A nanobody against the PH domain of FYVE, RhoGEF and PH domain-containing protein 3

Our target is the PH domain of this protein from Pongo abelii, with the sequence: ELIKEGQIQKLSAKNGTPQDRHLFLFNSMILYCVPKLRLMGQKFSVREKMDISGLQVQDIVKPNTAHTFIITGRKRSLELQTRTEEEKKEWIQIIQATIE

Our starting binder is a nanobody of 125 residues: EVQLVESGGGLVQPGGSLRLSCAASRFNIGDYLMYWVRQAPGKGLEWVSDIEAERGTTKYPDSVKGRFTISRDNAKNTLYLQMNSLRPEDTAVYYCAAALRERITGWIFLFDAYRGQGTLVTVSS

The two are predicted to dock like this:
Amino acid sequence: ELIKEGQIQKLSAKNGTPQDRHLFLFNSMILYCVPKLRLMGQKFSVREKMDISGLQVQDIVKPNTAHTFIITGRKRSLELQTRTEEEKKEWIQIIQATIE
Amino acid sequence: EVQLVESGGGLVQPGGSLRLSCAASRFNIGDYLMYWVRQAPGKGLEWVSDIEAERGTTKYPDSVKGRFTISRDNAKNTLYLQMNSLRPEDTAVYYCAAALRERITGWIFLFDAYRGQGTLVTVSS
């Protein structure tokens, strides 16, 4: 049921500074995580579980910020940044297809 | 509703010892990864120790390894932290916490479930 996973950056609401995170996309939810330990079967601390039901994904264009998109759930939004535009498009496409 | 209550904090001199307790209610601590975190004045949360659900494997960061010992008594549903050779930098509010450890598709996830209100430990001359 895992569809896609990978490293991603979360933009700090305070100053826009990228913070290392990890996303796991399943058919019913997204787990937004921080790695807790590096060794011995790396564990991920779940910062947010976002249900696919009601989720929205938006491509955004902001000054001085590239490769960003927003996912919006019932409780909050996360502004996310990828390394490349291609990676951003892949995430948006697969998330949108999972919503549908 | 409060499901974890810490106690045992206080004022202690450098080199001293304290034992913290964390009484759990309405869930069994043996089913969770139980852990301690601390927050020094003006600082963020720092992981101090954890104990795994099943086998009870314990882990510590280098900052406390050899000085702190986490343990549990499942019959009393209580988690403990024995703190020896205390230093002024150990001064903090100590919190007891519980997380569910889930294995999904070969990955291990921690879902925080409960955290107590904290107990203050002050290490000062």

The site is built around target strands carrying the hydrophobic residues F24, F26, L31, C33, F44 and V46. Nearby on the target are K36 and K43, the acidic E5, and a helical stretch with L39 and M40. The nanobody engages mainly through CDR3, whose backbone hydrogen-bonds to that of target F44 and V46. Numbering is sequential along each chain and follows no antibody scheme.

Every structure and outcome here comes from a computer model of the complex, and nothing has been measured. We compare each mutant with the best design so far, the incumbent, which is also its parent.

We begin with R101E in CDR3, where the arginine sits close to another positive charge, target K43. This mutation is predicted to improve binding. The glutamate forms a salt bridge with that lysine, so the likely reason is that a repulsion has become an attraction. The mutant becomes the incumbent.

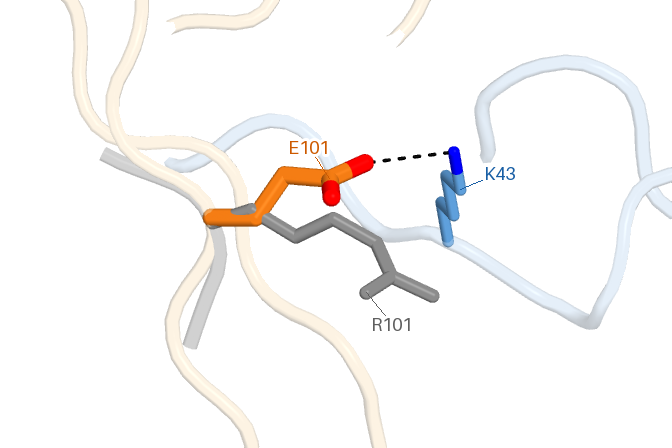
R101E beside target K43, with the old side chain in gray, the new one in orange and target residues in blue, as in all the close-ups. Dashes in these pictures mark polar contacts in a single prediction; a bond that most other predictions lack is treated as absent in the text.

Next come K59N and F109I together. K59, in CDR2, rests against target M40, while F109, in CDR3, lies among target F24, F26, L31, C33, F44 and V46. Predicted affinity falls. N59 only grazes target M40 and K43, and I109 keeps just F24 and F44, although neighboring CDR3 residues pick up some new contacts. Isoleucine probably cannot cover the hydrophobic patch as the ring does, but we cannot separate its effect from that of K59N.

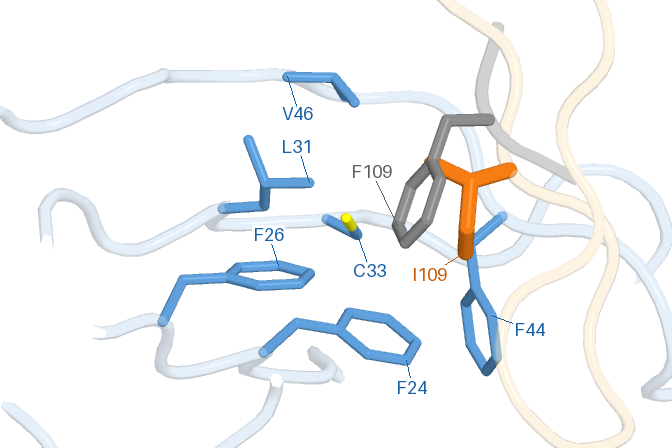
F109I among target F24, F26, L31, C33, F44 and V46.

Now consider E101N with L110F, both in CDR3. E101 has its salt bridge to target K43, and L110 lies against target K36 and K43 while its backbone pairs with F44 and V46. The mutant is predicted to bind worse. F110 keeps the leucine's contacts, and the backbone of binder I108 gains a hydrogen bond to target Q42. But N101 has no stable partner, and binder E52 also loses its salt bridge to K43. The lost charge pairing is a plausible cause, though the bulkier ring may contribute.

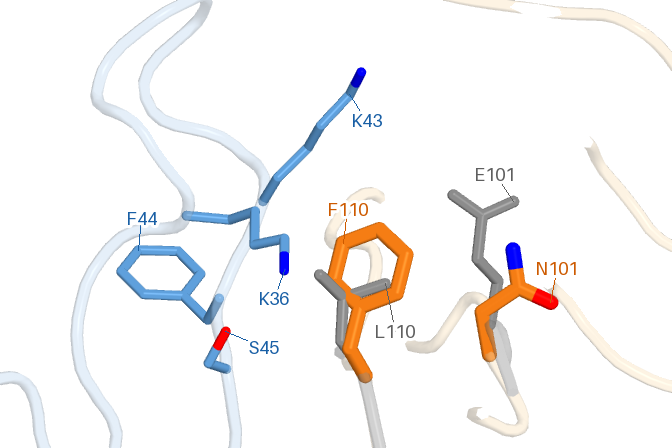
L110F and E101N with target K36, K43, F44 and S45.

What about I108T alone? This CDR3 isoleucine leans on target K43, and its backbone hydrogen-bonds to target F44. The mutation is predicted to be neutral. Threonine keeps both interactions, while elsewhere the binder's framework residue W47 loses touch with target L37. A backbone hydrogen bond needs no particular side chain, which may explain the tolerance. The incumbent stays.

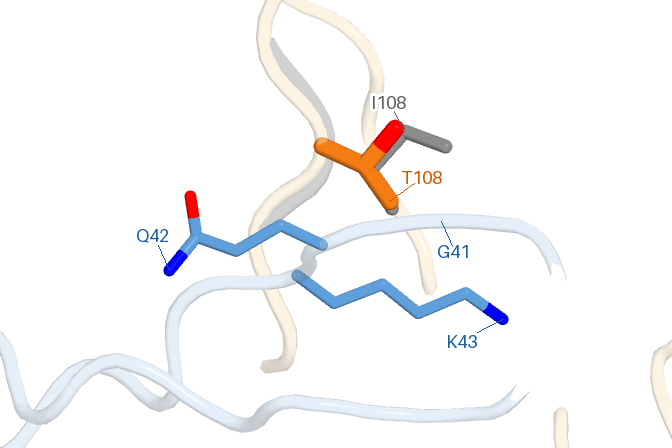
I108T near target G41, Q42 and K43.

Let us turn to W107Y with A113E, again in CDR3. W107 touches target E5, F24 and F44, and A113 has no consistent contact with the target. The pair is predicted to boost binding. Y107 keeps the tryptophan's partners, adds target L2 and hydrogen-bonds to E5. E113 makes a salt bridge with target K36 and a hydrogen bond to S45. Binder Y35 and W47 also settle against target M40, although the bridge from binder E52 to target K43 is lost. Either set of new polar contacts could account for the gain, and both mutations join E101 in the new incumbent.

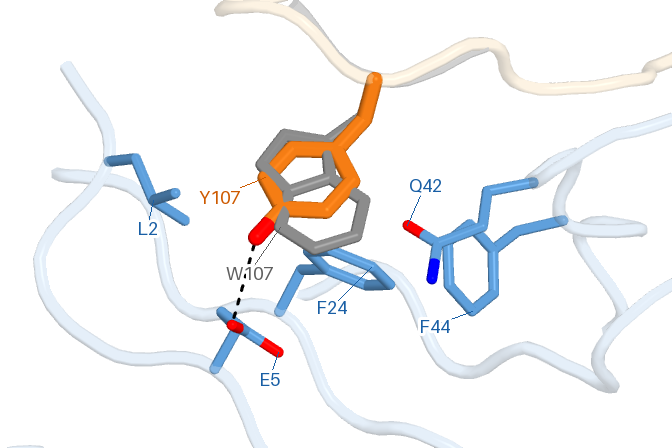
W107Y with target L2, E5, F24, Q42 and F44.

On that background we have I104T with E113D. I104, in CDR3, contacts target F26, and E113 engages target K36 and S45. These mutations are predicted to impair binding. T104 makes no lasting contact, and D113 pairs with target R47 instead. The nanobody shifts, bringing its E102 against target L2 and F26 while its Y35 and W47 lose their contacts with the target helix. A shorter acid may struggle to reach the old partners, and threonine offers F26 less hydrophobic surface, so either could be responsible.

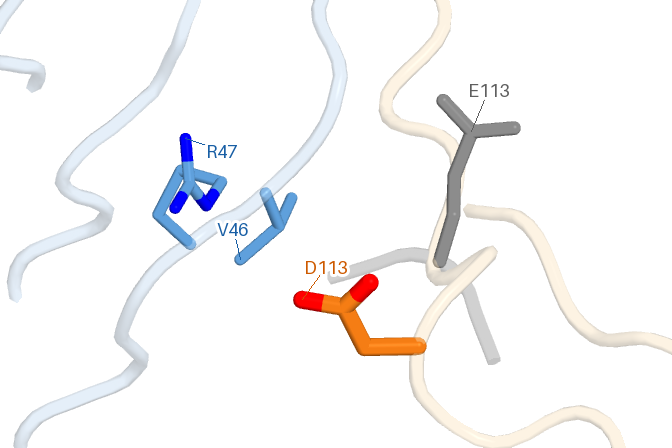
E113D with target V46 and R47, the old binder laid onto the new pose.

T105S removes a methyl group from a CDR3 residue that touches target L2. Predicted affinity holds steady. Serine still touches L2, which suggests that the methyl adds little, and we keep the incumbent.

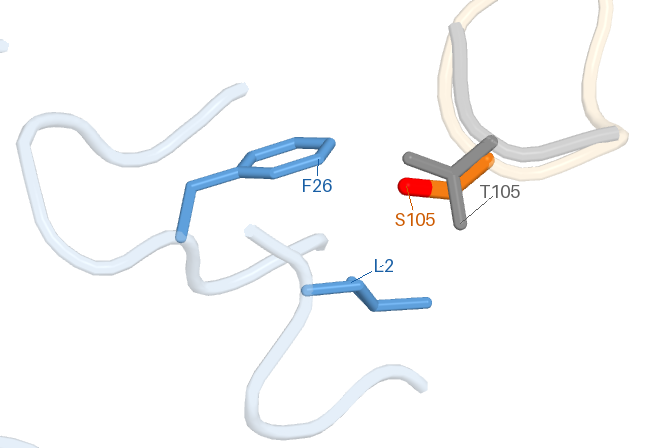
T105S beside target L2 and F26.

The next mutant carries Y35W and I108W. Y35, in CDR1, hydrogen-bonds to target K36 and lies against K36 and M40, and I108 has its contacts with target K43 and F44. It is predicted to bind about as well as the incumbent, and is not kept. W35 retains M40 but gives up K36, and W108 does what isoleucine did. Both positions seem to have room for a larger ring, though opposing effects could be cancelling.

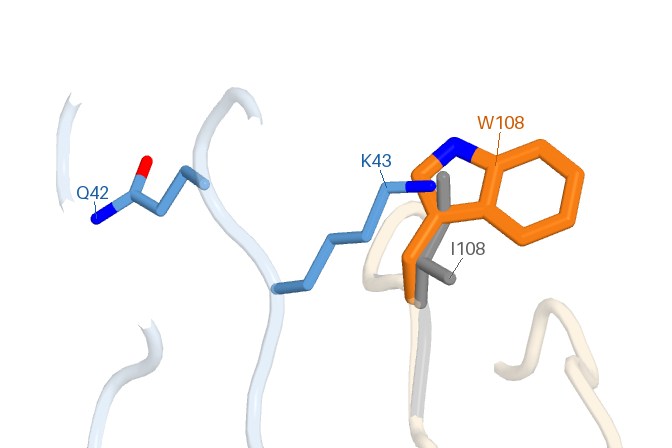
I108W next to target Q42 and K43.

Now take F109A with E113Q. F109 spans the target's hydrophobic patch, and E113 reaches target K36 and S45. Predicted affinity falls sharply. The model cannot place this nanobody reliably, so we have no new contacts to inspect. Alanine removes the ring and glutamine removes the charge, so presumably both the packing and the salt bridge suffer, in proportions we cannot tell.

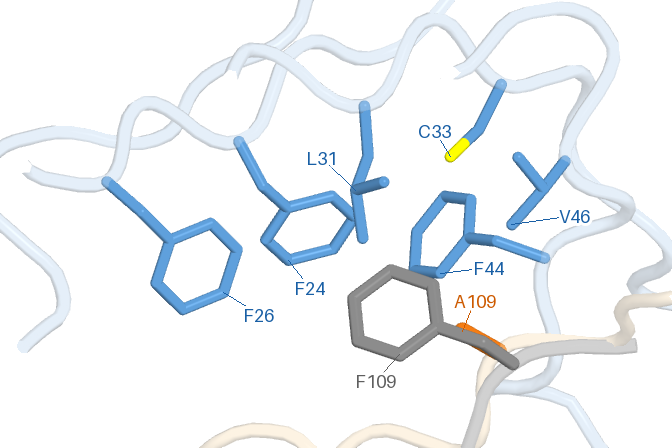
F109A with target F24, F26, L31, C33, F44 and V46.

F109D changes only the residue facing that patch, from target F24 across to V46. It is predicted to be strongly deleterious, and again no trustworthy arrangement of the complex emerges. Here we can assign the effect to position 109. Aspartate probably leaves the patch uncovered, and burying its charge among hydrophobic side chains would be costly.

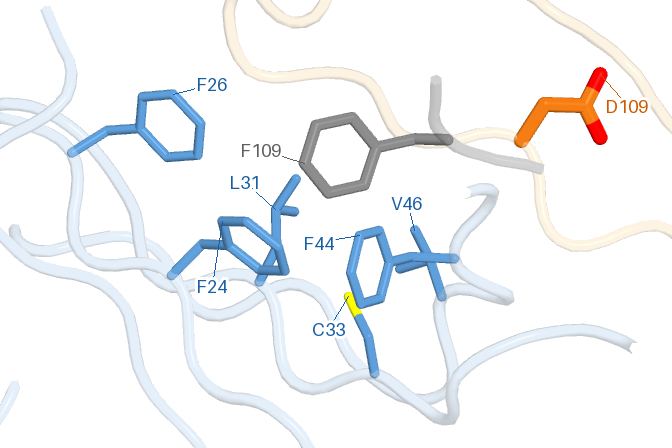
F109D laid onto the earlier design's pose, with target F24, F26, L31, C33, F44 and V46.

We move to D50E with I108T. D50, in CDR2, only brushes target M40 and K43, and I108 meets target K43 and F44 as before. The combination is predicted to leave binding about the same. E50 reaches target L39 and T108 keeps the isoleucine's contacts, while binder Y35 loses target M40 and binder L110 loses target K36. Those gains and losses may balance, and the mutant is set aside.

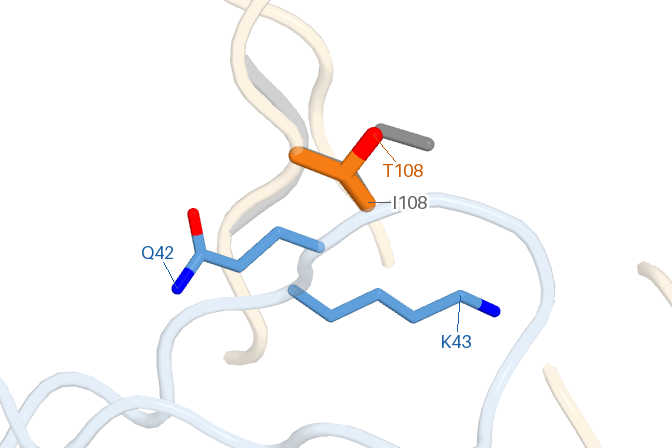
I108T beside target Q42 and K43.

I108Q puts a longer, polar side chain where isoleucine leans on target K43 and pairs with the F44 backbone. Predicted affinity is essentially unchanged, and the incumbent stands. Glutamine preserves both interactions, as threonine and tryptophan do, so this position appears to work mostly through its backbone.

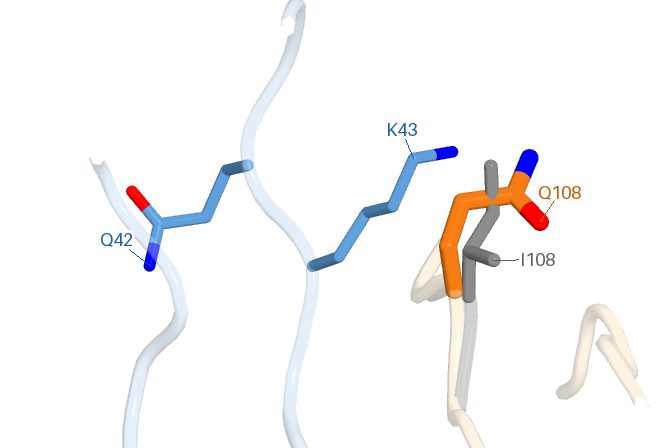
I108Q with target Q42 and K43.

Then there is Y107K. The tyrosine touches target L2, E5, F24 and F44, with a hydrogen bond to E5. This mutation is predicted to be neutral. Lysine forms a salt bridge with E5 and still lies along F24 and F44, though L2 is lost and binder Y35 and W47 come away from target M40. Its hydrocarbon stem may partly stand in for the ring, with the charge making up the difference. We stay with tyrosine.

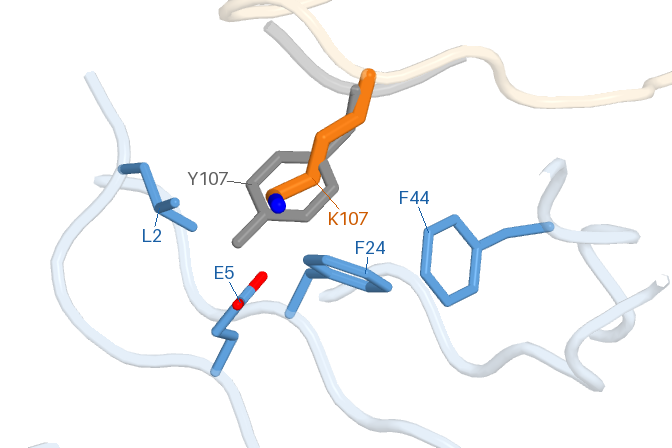
Y107K among target L2, E5, F24 and F44.

Consider L33Y together with I108T. L33, in CDR1, makes only glancing contact with target M40 and K43, and I108 has its usual partners, target K43 and F44. The mutant is predicted to bind better. Y33 now rests against both M40 and K43, and T108 keeps the existing contacts. Since I108T alone is predicted to be neutral on an earlier incumbent, the longer reach of tyrosine is the likelier source of the gain. Both mutations pass into the new incumbent.

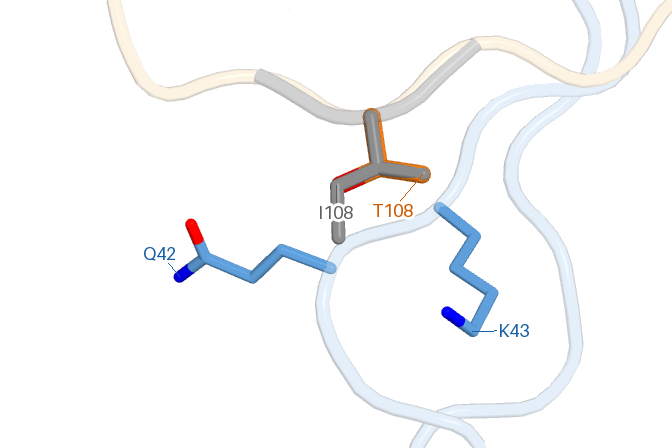
I108T alongside target Q42 and K43.

L110D places an acid where leucine lies against target K36 and K43 and pairs with the backbone of F44 and V46. It is predicted to diminish binding greatly. D110 does form a salt bridge with K36, the backbone bonds survive, and binder F111 gains target L31. However, the leucine's packing is gone, binder Y33 loses target M40 and K43, and binder Y35 loses M40. The position seems to need a nonpolar group against the stems of those lysines, and a salt bridge apparently does not repay its loss.

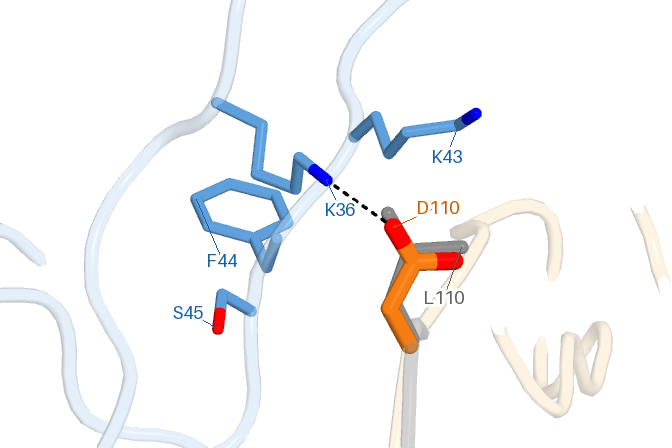
L110D with target K36, K43, F44 and S45.

Another mutant pairs I104W with E113N. I104 touches target F26, and E113 has its salt bridge to target K36 and hydrogen bond to S45. It is predicted to bind far worse, and the model finds no dependable placement for it. Tryptophan may be too bulky here, and asparagine is shorter than glutamate and uncharged, but we have no contacts to decide between these ideas.

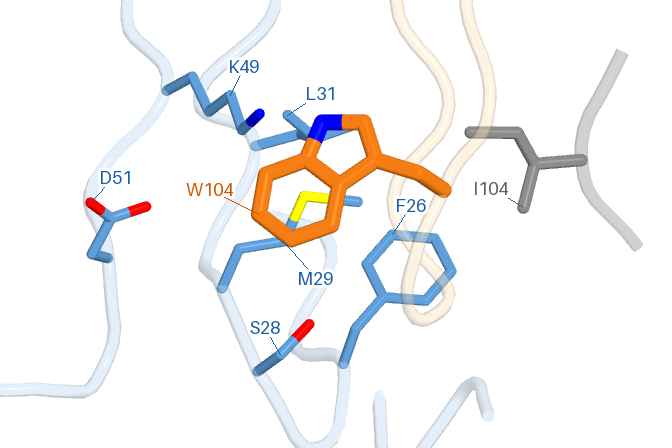
I104W laid onto the earlier design's pose, with target F26, S28, M29, L31, K49 and D51.

Y107D replaces the ring that contacts target L2, F24 and F44 and hydrogen-bonds to E5. The mutation is predicted to impair binding severely, leaving the nanobody's position too uncertain to read contacts from. Aspartate would bring a negative charge toward E5 and, unlike tryptophan, tyrosine or lysine, offer little nonpolar surface to the phenylalanines, which is the likely explanation.

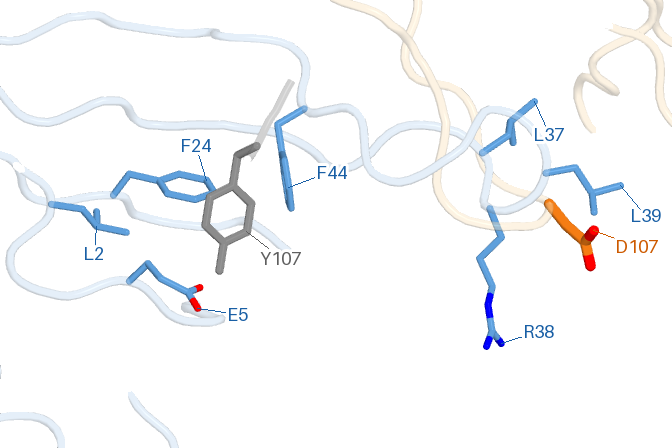
Y107D laid onto the earlier design's pose, with target residues including L2, E5, F24 and F44.

The best design overall therefore carries L33Y, R101E, W107Y, I108T and A113E. It is predicted to bind far better than the start, with moderate confidence in the modelled interface.

Here is its sequence: EVQLVESGGGLVQPGGSLRLSCAASRFNIGDYYMYWVRQAPGKGLEWVSDIEAERGTTKYPDSVKGRFTISRDNAKNTLYLQMNSLRPEDTAVYYCAAALEERITGYTFLFDEYRGQGTLVTVSS

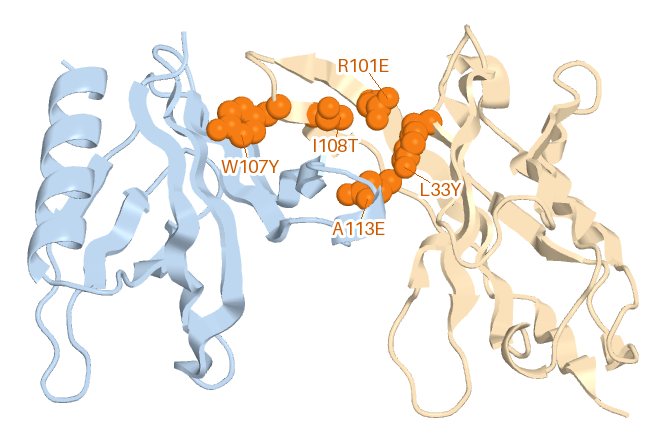
The whole final complex, with the target in pale blue, the binder in pale orange and the side chains that differ from the start as orange spheres.

So what does this target want from a binder? The predictions favor a CDR3 that pairs its backbone at 108 and 110 with target F44 and V46, and sets phenylalanine at 109 into the hydrophobic patch. They favor leucine at 110 and, at 107, a side chain such as tyrosine or lysine that lies along target F24 and F44 while complementing E5.

Around that core, the favored design has glutamate at 101 for target K43, glutamate at 113 for target K36 and S45, isoleucine at 104 on target F26, and tyrosine at 33 against target M40 and K43. The evidence for 33, 104 and 113 is less direct, because they change only alongside other positions. Binder position 108 accepts varied side chains, and 105 takes serine or threonine.

The predictions argue against a positive charge at 101, a smaller side chain at 109 and, above all, aspartate at 107, 109 or 110. Acids are favored where they reach the target's lysines from the edge of the interface and leave the nonpolar packing at its center intact.